# Tuning an antibody Fv against GTNG_0390

The binder covered a mostly helical surface of the UPF0435 protein GTNG_0390 from Geobacillus thermodenitrificans. Glutamates and aspartates dominated this face, alongside a hydrophobic patch, a loop tryptophan and a few basic residues.

Target sequence: MDLSKRSAENVEYMIEQLKQKLKVMNFDALKPSHFSEEWYDELKDIYEMVMKRETFSPSEMQAIVEELGNLRKK

Starting Fv: VH: EVQLVQSGAEVKKPGSSVKVSCKASGYTFFGYGISWVRQAPGQGLEWMGEILIRNGKTYYAQKFQGRVTITADESTSTAYMELSSLRSEDTAVYYCARTEPNRFNGIDYWGQGTLVTVSS VL: NFMLTQPHSVSESPGKTVTISCTRSSGNIGDEYVQWYQQRPGSAPTTVIYRDSQRMSGVPDRFSGSIDSSSNSASLTISGLKTEDEADYYCQSYDLSNSNTVFGGGTKLTVL

Predicted starting complex, target first:
């Protein structure tokens, strides 16, 4: 997937991949419809950070989910 | 043209409180955060906390938890940091700084600093 | 909780190249972006490098940032040193586990 292109399709892709990677939570905060293209670059930064890592502590996981929640549309 | 302009220097007695203001201009205030960082004379930078303007959420360094309160007024594009129960070791220059919308990416623009002197 | 350790001071002659290191005590330096701030005497800090290696607008291309996973460190490299580069330099990264920002101790660069 070419994430250099800002699109709703790529937002959905990133959210779905994050849901798979962060499988320790019921993912109410990670619904694609909650995210717009407004914060695309910020979402992509988080996506890339998460996909680079193999493991997360519980506190790290909480911080990631919280920051994703901070990027949701109002 | 991003600017963060802070209130003037203050001299305070131990046990009192100080509230420093930080007026932002040149960008959409709503979309970014504001961090507060202090620097004691001859010392390095010390992060105190931040506020996300978008939702009002605050994060505080453990050292300052319970003594610092960070707020913002979107209508005036102004953030505030209040530090209570002042001690002489709180003498420092206090900086506000703009935090990227993704707070993991850090600070991009800094205010000019506000000297707070705590003396008896 | 991790620390970022920088040398206390470095010095070098005009025209030469200097590298300032920033070593992370635990976890991986590459997990979070590293920023670099410059603080000239008597002035507020300014951001010179963000996201490991990106220069802020107006920062000369003689400033560069890099990450070395094998030494668990970030580096700020300044080539073609000028006397105006004399300043304190701070690295910074985010501590995800504690939801707070960590600064390095700072490095005083003297241009002799």
């Amino acid at each position: 997937m070419d994430l250099s292109k800002r699109s709703a399709e790529n937002v959905e892709y990133m959210i779905e991949q994050l849901k798979q990677k962060l499988k320790v939570m019921n993912f109410d905060a990670l619904k694609p419809s909650h995210f717009s293209e407004e914060w695309y670059d910020e979402l992509k930064d988080i996506y890339e950070m998460v996909m680079k890592r193999e493991t997360f502590s519980p506190s790290e996981m909480q911080a990631i989910v919280e920051e994703l929640g901070n990027l949701r549309k109002k | 043209e991003v600017q963060l302009v802070q209130s003037g220097a203050e001299v305070k007695k131990p046990g009192s409180s100080v509230k420093v203001s930080c007026k932002a201009s040149g960008y959409t205030f709503f979309g970014y955060g504001i961090s507060w960082v202090r620097q004691a004379p001859g010392q390095g930078l010390e992060w105190m906390g931040e506020i996300l303007i978008r939702n009002g959420k605050t994060y505080y360094a453990q050292k300052f938890q319970g003594r610092v309160t960070i707020t913002a007024d979107e209508s005036t594009s102004t953030a505030y940091m209040e530090l209570s129960s002042l001690r002489s070791e709180d003498t420092a220059v206090y900086y506000c700084a703009r935090t990227e919308p993704n707070r993991f990416n850090g600070i991009d623009y800094w205010g000019q600093g506000t000297l707070v002197t705590v003396s008896s | 909780n991790f620390m970022l350790t920088q040398p206390h001071s470095v010095s070098e002659s005009p025209g030469k190249t200097v590298t300032i290191s920033c070593t992370r005590s635990s976890g991986n330096i590459g997990d979070e972006y590293v920023q670099w701030y410059q603080q000239r005497p008597g002035s507020a800090p300014t951001t010179v490098i963000y996201r490991d290696s990106q220069r802020m607008s107006g920062v000369p291309d003689r400033f560069s940032g890099s990450i070395d996973s094998s030494s668990n460190s970030a580096s700020l490299t300044i080539s073609g040193l000028k006397t105006e580069d004399e300043a304190d330099y701070y690295c910074q990264s985010y501590d995800l586990s504690n939801s707070n920002t960590v600064f390095g101790g700072g490095t005083k660069l003297t241009v002799l």

Binder residues carry the prefix H: (heavy) or L: (light) and are numbered sequentially along each chain, while target residues have no prefix. All structures and binding effects came from computation, with no experimental measurement. Each round made replacements in the parent, the best design up to that point.

## Round 1: H:N102H + H:R103H + L:S97W

In CDR-H3, H:N102 rested against E42 and I46, and H:R103 lay against E67, hydrogen-bonding to it through the backbone. L:S97 in CDR-L3 grazed S57, S59 and E60.

The combination was predicted to impair binding and was dropped. Its pose was too uncertain to assign contacts. Trading arginine for mostly neutral histidine beside E67 may have hurt, but no replacement was isolated.

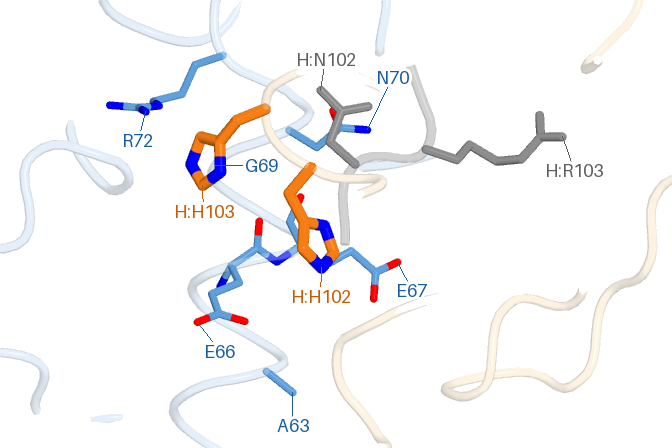
H:N102H and H:R103H near E66, E67 and N70, with the old binder overlaid on the new pose, old side chains gray, new ones orange and target residues blue. These views use one predicted model apiece and draw its polar contacts as dashes; the description keeps to bonds found in a majority of the models.

## Round 2: L:E32Q

L:E32 in CDR-L1 formed a salt bridge with R53.

Glutamine came out far ahead in the prediction, and this design became the parent. L:Q32 only brushed M49 and R53. Elsewhere, H:F104 gained contact with I64, while H:R54 lost its packing against K74 and H:P101 against W39. These contacts did not readily explain the gain. Shedding a negative charge near a largely acidic surface may have been worth more than the salt bridge.

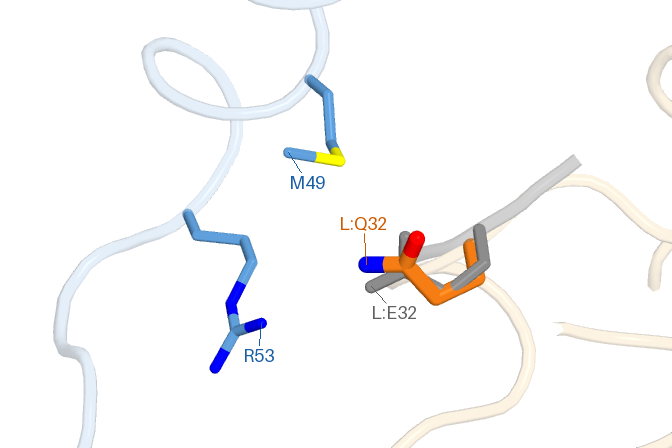
L:E32Q beside M49 and R53.

## Round 3: H:K57G + H:Y59N

In CDR-H2, H:K57 paired with E66 and hydrogen-bonded to N70. H:Y59 hydrogen-bonded to both and leaned on E66.

The pair was expected to reduce affinity greatly and was discarded. Neither new residue kept a steady contact, and the H:N55 bond to N70 and the L:D31 bridge to R53 also vanished. The shorter residues probably could not reach the helix bearing E66 and N70.

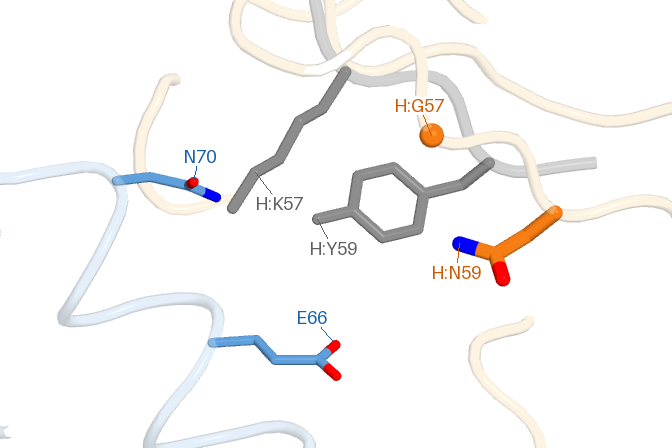
H:K57G and H:Y59N opposite E66 and N70.

## Round 4: H:P101K + L:N28S

H:P101 in CDR-H3 sat against E42, whereas L:N28 in CDR-L1 had no lasting target contact.

Predicted binding was essentially unchanged, so the parent stayed. H:K101 only skimmed D41 and E42, and L:S28 remained unengaged. H:N102 shifted from I46 to D45, and H:F104 left I64. Any attraction from the lysine may have been offset by the lost packing.

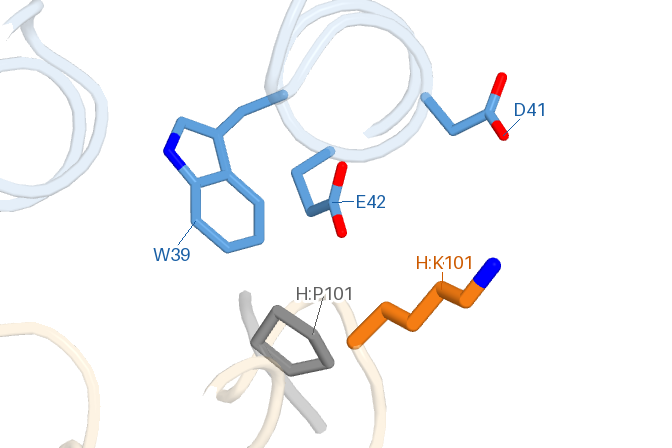
H:P101K near W39, D41 and E42.

## Round 5: H:P101L + L:Q32E

H:P101 contacted E42, and L:Q32, here returned to glutamate, lightly touched M49 and R53.

This variant fell far behind in the prediction and was rejected. No reliable pose emerged. The glutamate presumably undid the gain of round 2. Since the starting design had docked with that glutamate, leucine probably added a cost of its own, perhaps by placing a larger hydrophobic group among carboxylates.

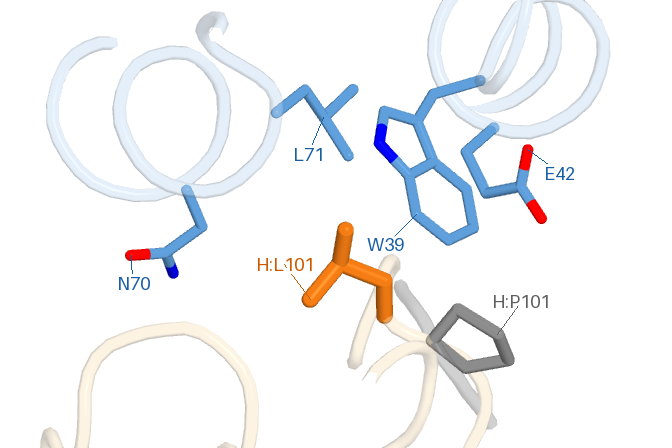
H:P101L with W39, E42, N70 and L71.

## Round 6: H:L52T + H:R54S + H:N102G

In CDR-H2, H:L52 lay against N70, while H:R54 rested on W39, paired with E67 and bonded to the N70 backbone. H:N102 touched I46.

Together these were predicted to impair binding severely, and the parent was kept. The binder could not be placed with confidence. Shrinking all three side chains likely removed packing and a useful charge, though their shares could not be separated.

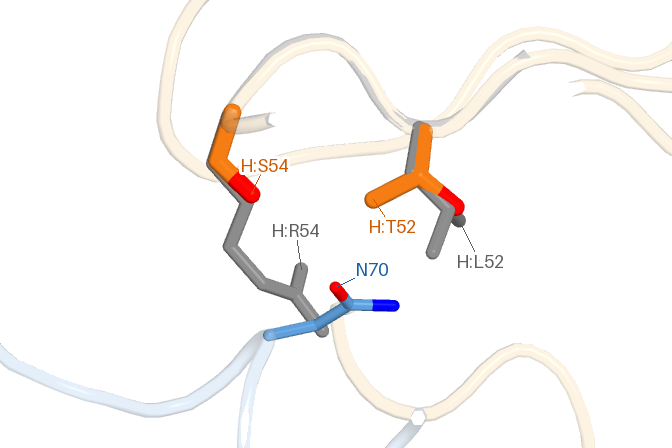
H:L52T and H:R54S near N70, with the old binder overlaid on the new pose.

## Round 7: L:S99R

L:S99 in CDR-L3 made only glancing contact with A63.

Arginine was expected to reduce affinity, and the parent stood. L:R99 settled against A63 and formed a salt bridge with E66, and the L:S97 backbone bonded to S59. However, H:K57 and H:Y59 both lost hold of E66. The arginine seemed to compete for a glutamate that already had partners.

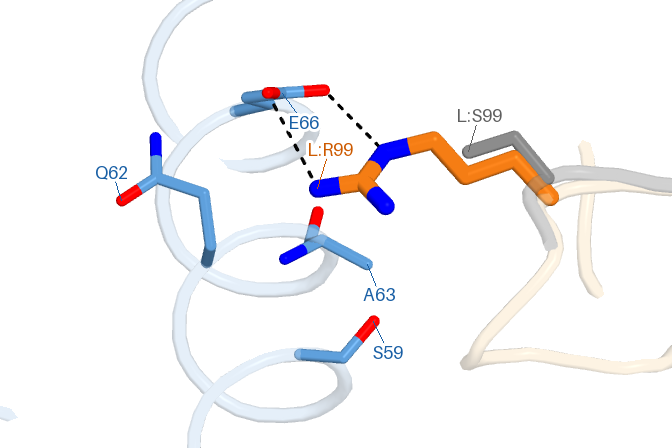
L:S99R among S59, Q62, A63 and E66.

## Round 8: H:P101N + H:R103Y + L:R51K

H:P101 touched E42, and H:R103 held E67 through packing, a backbone hydrogen bond and a salt bridge. L:R51 in CDR-L2 paired with D45.

The set came out behind in the prediction and was not kept. H:N101 bonded to D45 and L:K51 bridged D45 and E48, but H:Y103 retained only packing against E67. H:L52, H:R54 and H:N55 lost contacts with N70. The losses around E67 and N70 plausibly outweighed the new polar contacts.

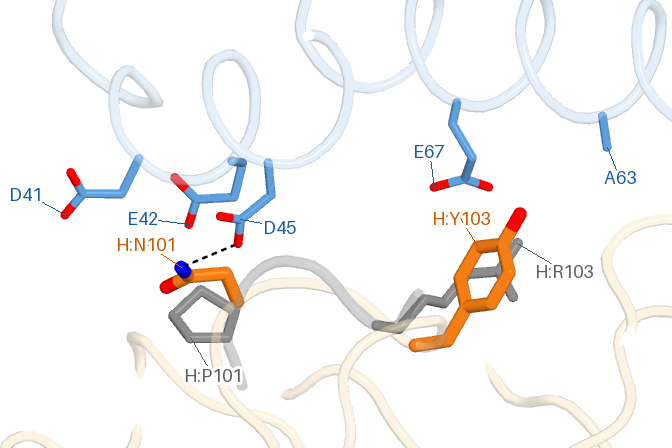
H:P101N and H:R103Y near E42, D45 and E67, with the old binder overlaid on the new pose.

## Round 9: H:G31R + L:S99R

H:G31 in CDR-H1 scarcely reached W39, and L:S99 grazed A63.

The pair was predicted to improve binding, and both replacements entered the parent. H:R31 lay along W39, bonded to the E38 backbone and formed a salt bridge with E42. L:R99 again took E66 from H:K57 and H:Y59. Because L:S99R alone had fallen behind the same parent, the gain pointed to H:G31R, whose long, charged side chain apparently suited a tryptophan flanked by acids.

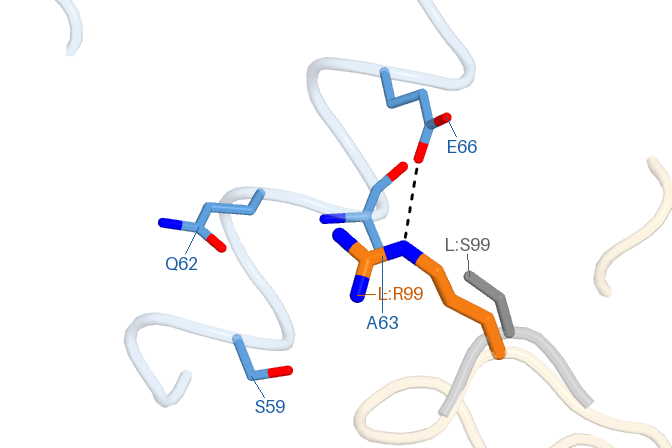
L:S99R facing S59, Q62, A63 and E66.

## Round 10: H:T99L + H:P101K + L:N100T

H:P101 rested on E42. Neither H:T99 in CDR-H3 nor L:N100 in CDR-L3 touched the target consistently.

These replacements were expected to enhance affinity, and all three were carried forward. H:K101 stretched across D41, E42 and D45, and H:N102 gained packing against E42 and a bond to its backbone. H:L99 and L:T100 stayed off the target. Lysine had brought no net gain in round 4, so it may have needed these altered surroundings, or the benefit may have come from loop shaping by the other two.

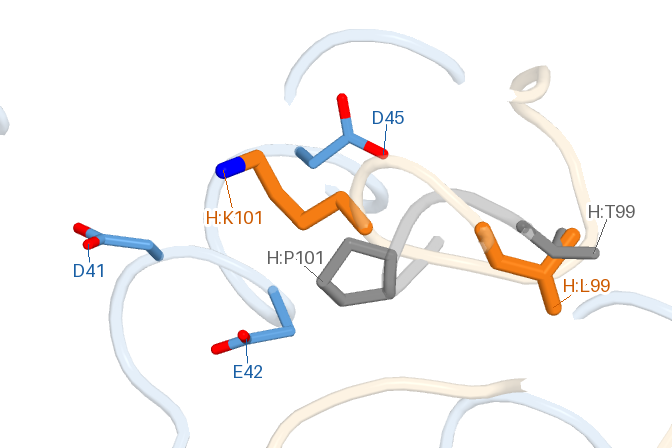
H:P101K and H:T99L with D41, E42 and D45.

## Round 11: H:F30Y

H:F30 in CDR-H1 lay against W39.

Tyrosine came out level in the prediction and was not adopted. It kept the W39 contact, suggesting that either ring served. H:Y59 regained packing against E66, while H:K101 lost contact with D45 and H:N102 with E42.

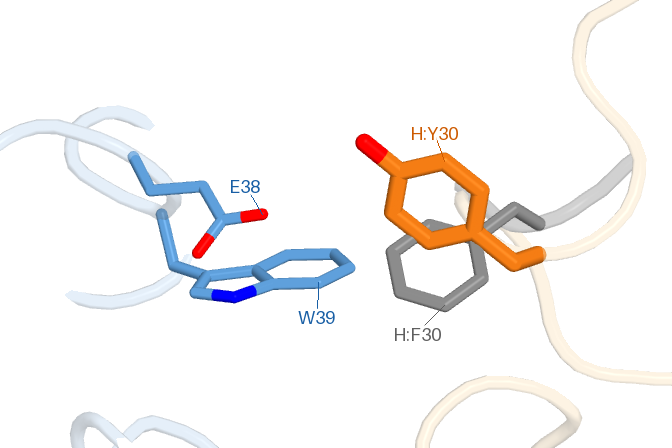
H:F30Y beside E38 and W39.

## Round 12: H:F30Y + H:N102T

H:F30 touched W39. H:N102 nestled against E42 and I46, with hydrogen bonds to D45 and the E42 backbone.

Expected affinity hardly moved, leaving the parent in place. H:Y30 stayed on W39, and H:T102 contacted E42, I46 and E67 without the asparagine's hydrogen bonds. Its extra packing may have compensated.

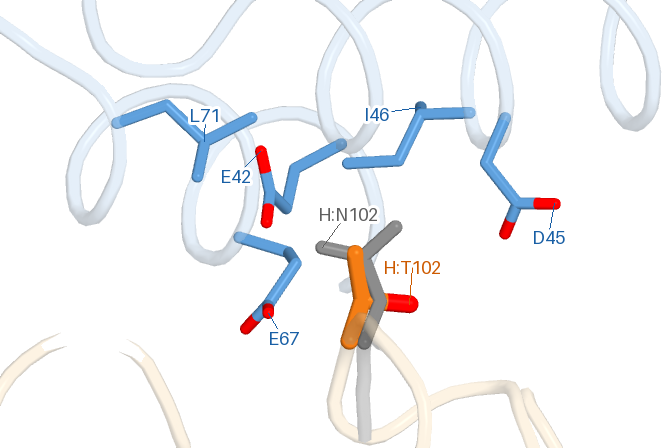
H:N102T among E42, D45, I46 and E67.

## Round 13: H:N102T + H:N105S + L:Q54E

H:N102 engaged E42, D45 and I46, and its CDR-H3 neighbor H:N105 also bonded to D45. L:Q54 in CDR-L2 had no stable contact.

The prediction showed no clear change in binding, and the parent remained. H:T102 packed as before, H:S105 only brushed D45, and L:E54 made no steady contact. The asparagine bonds to D45 thus appeared dispensable here.

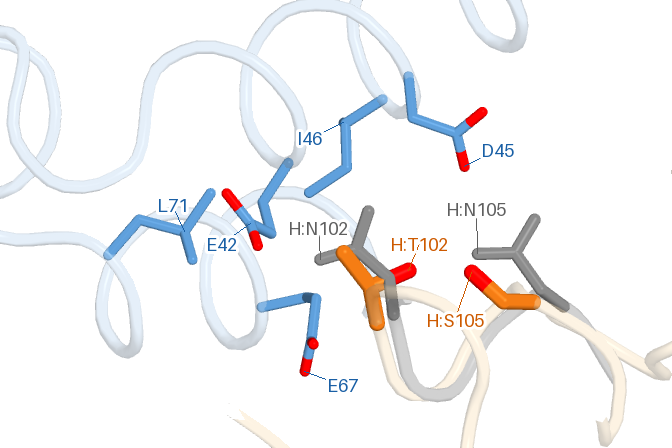
H:N102T and H:N105S near E42, D45, I46 and E67.

## Round 14: H:K101N + H:N102Y

H:K101 spanned D41, E42 and D45, next to H:N102 on E42, D45 and I46.

The pair was predicted to impair binding and was set aside. H:N101 bonded to D45 and the D41 backbone, and H:Y102 to E67 and N70. However, H:R54 lost its bond to the N70 backbone and H:F104 left I64. The bulky ring may have displaced these neighbors, and removing a positive charge may also have mattered.

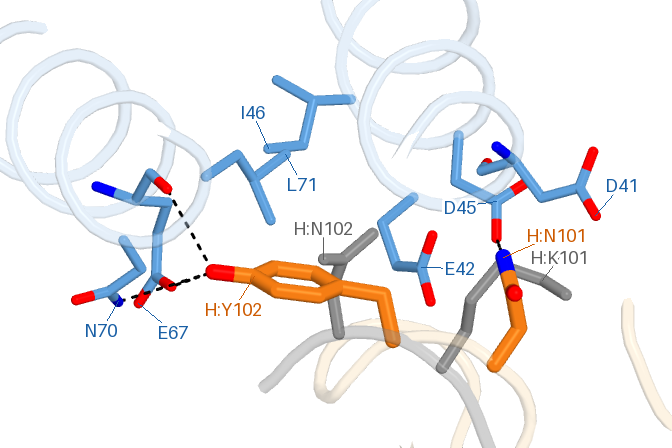
H:K101N and H:N102Y with D41, D45, E67 and N70.

## Round 15: H:N102T + L:Q54K

H:N102 contacted E42, D45 and I46, while L:Q54 had no regular target partner.

This variant drew level with the parent in the prediction and did not replace it. H:T102 again met E42, I46 and E67, while H:K101 and H:N105 lost contacts with D45. L:K54 found no partner, so this position probably lay too far out for either charge to matter.

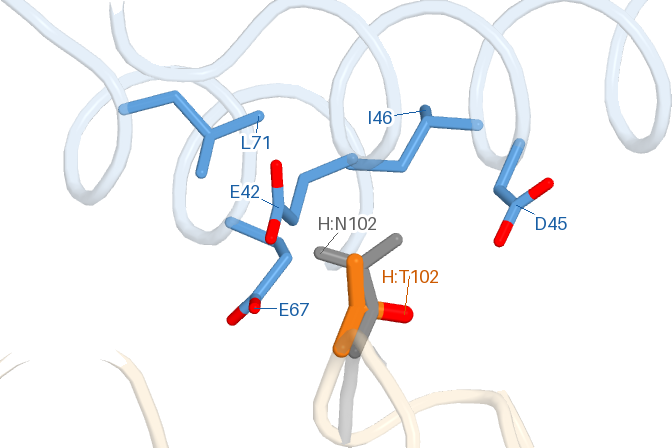
H:N102T surrounded by E42, D45, I46, E67 and L71.

## What the target wanted

The best design came from round 10 and carried H:G31R + H:T99L + H:P101K + L:E32Q + L:S99R + L:N100T. It came out far ahead of the start in the prediction, with a confidently modelled interface.

Final Fv: VH: EVQLVQSGAEVKKPGSSVKVSCKASGYTFFRYGISWVRQAPGQGLEWMGEILIRNGKTYYAQKFQGRVTITADESTSTAYMELSSLRSEDTAVYYCARLEKNRFNGIDYWGQGTLVTVSS VL: NFMLTQPHSVSESPGKTVTISCTRSSGNIGDQYVQWYQQRPGSAPTTVIYRDSQRMSGVPDRFSGSIDSSSNSASLTISGLKTEDEADYYCQSYDLSNRTTVFGGGTKLTVL

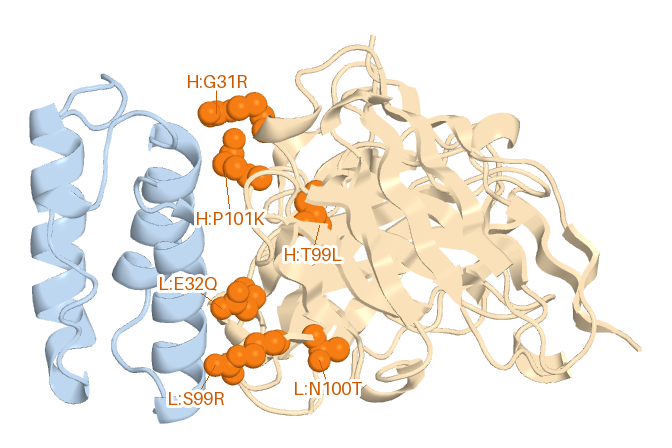
The final complex, with the target pale blue, the binder pale orange and side chains that differ from the start as orange spheres.

The predictions favored basic side chains spread across the acidic face: H:R31 at E42, H:K101 beside D41, L:R51 at D45, H:K57 at E66 and H:R103 at E67. Hydrophobic contacts accompanied them, with an aromatic ring at H:30 on W39, H:F104 on M49 and I64, and L:L96 on A63 and I64. Near R53, they preferred neutral glutamine at L:32, with L:D31 supplying the salt bridge. At H:102, a small polar residue, asparagine or threonine, sufficed.

The predictions disfavored combinations that loosened the CDR-H2 hold on N70 (H:L52, H:R54, H:N55 and H:Y59), replaced H:R103, or put a ring at H:102 or leucine at H:101. Most of those changes were tried only in groups, so individual blame remained uncertain. New salt bridges and hydrogen bonds were no guarantee of better predicted binding when they displaced existing contacts.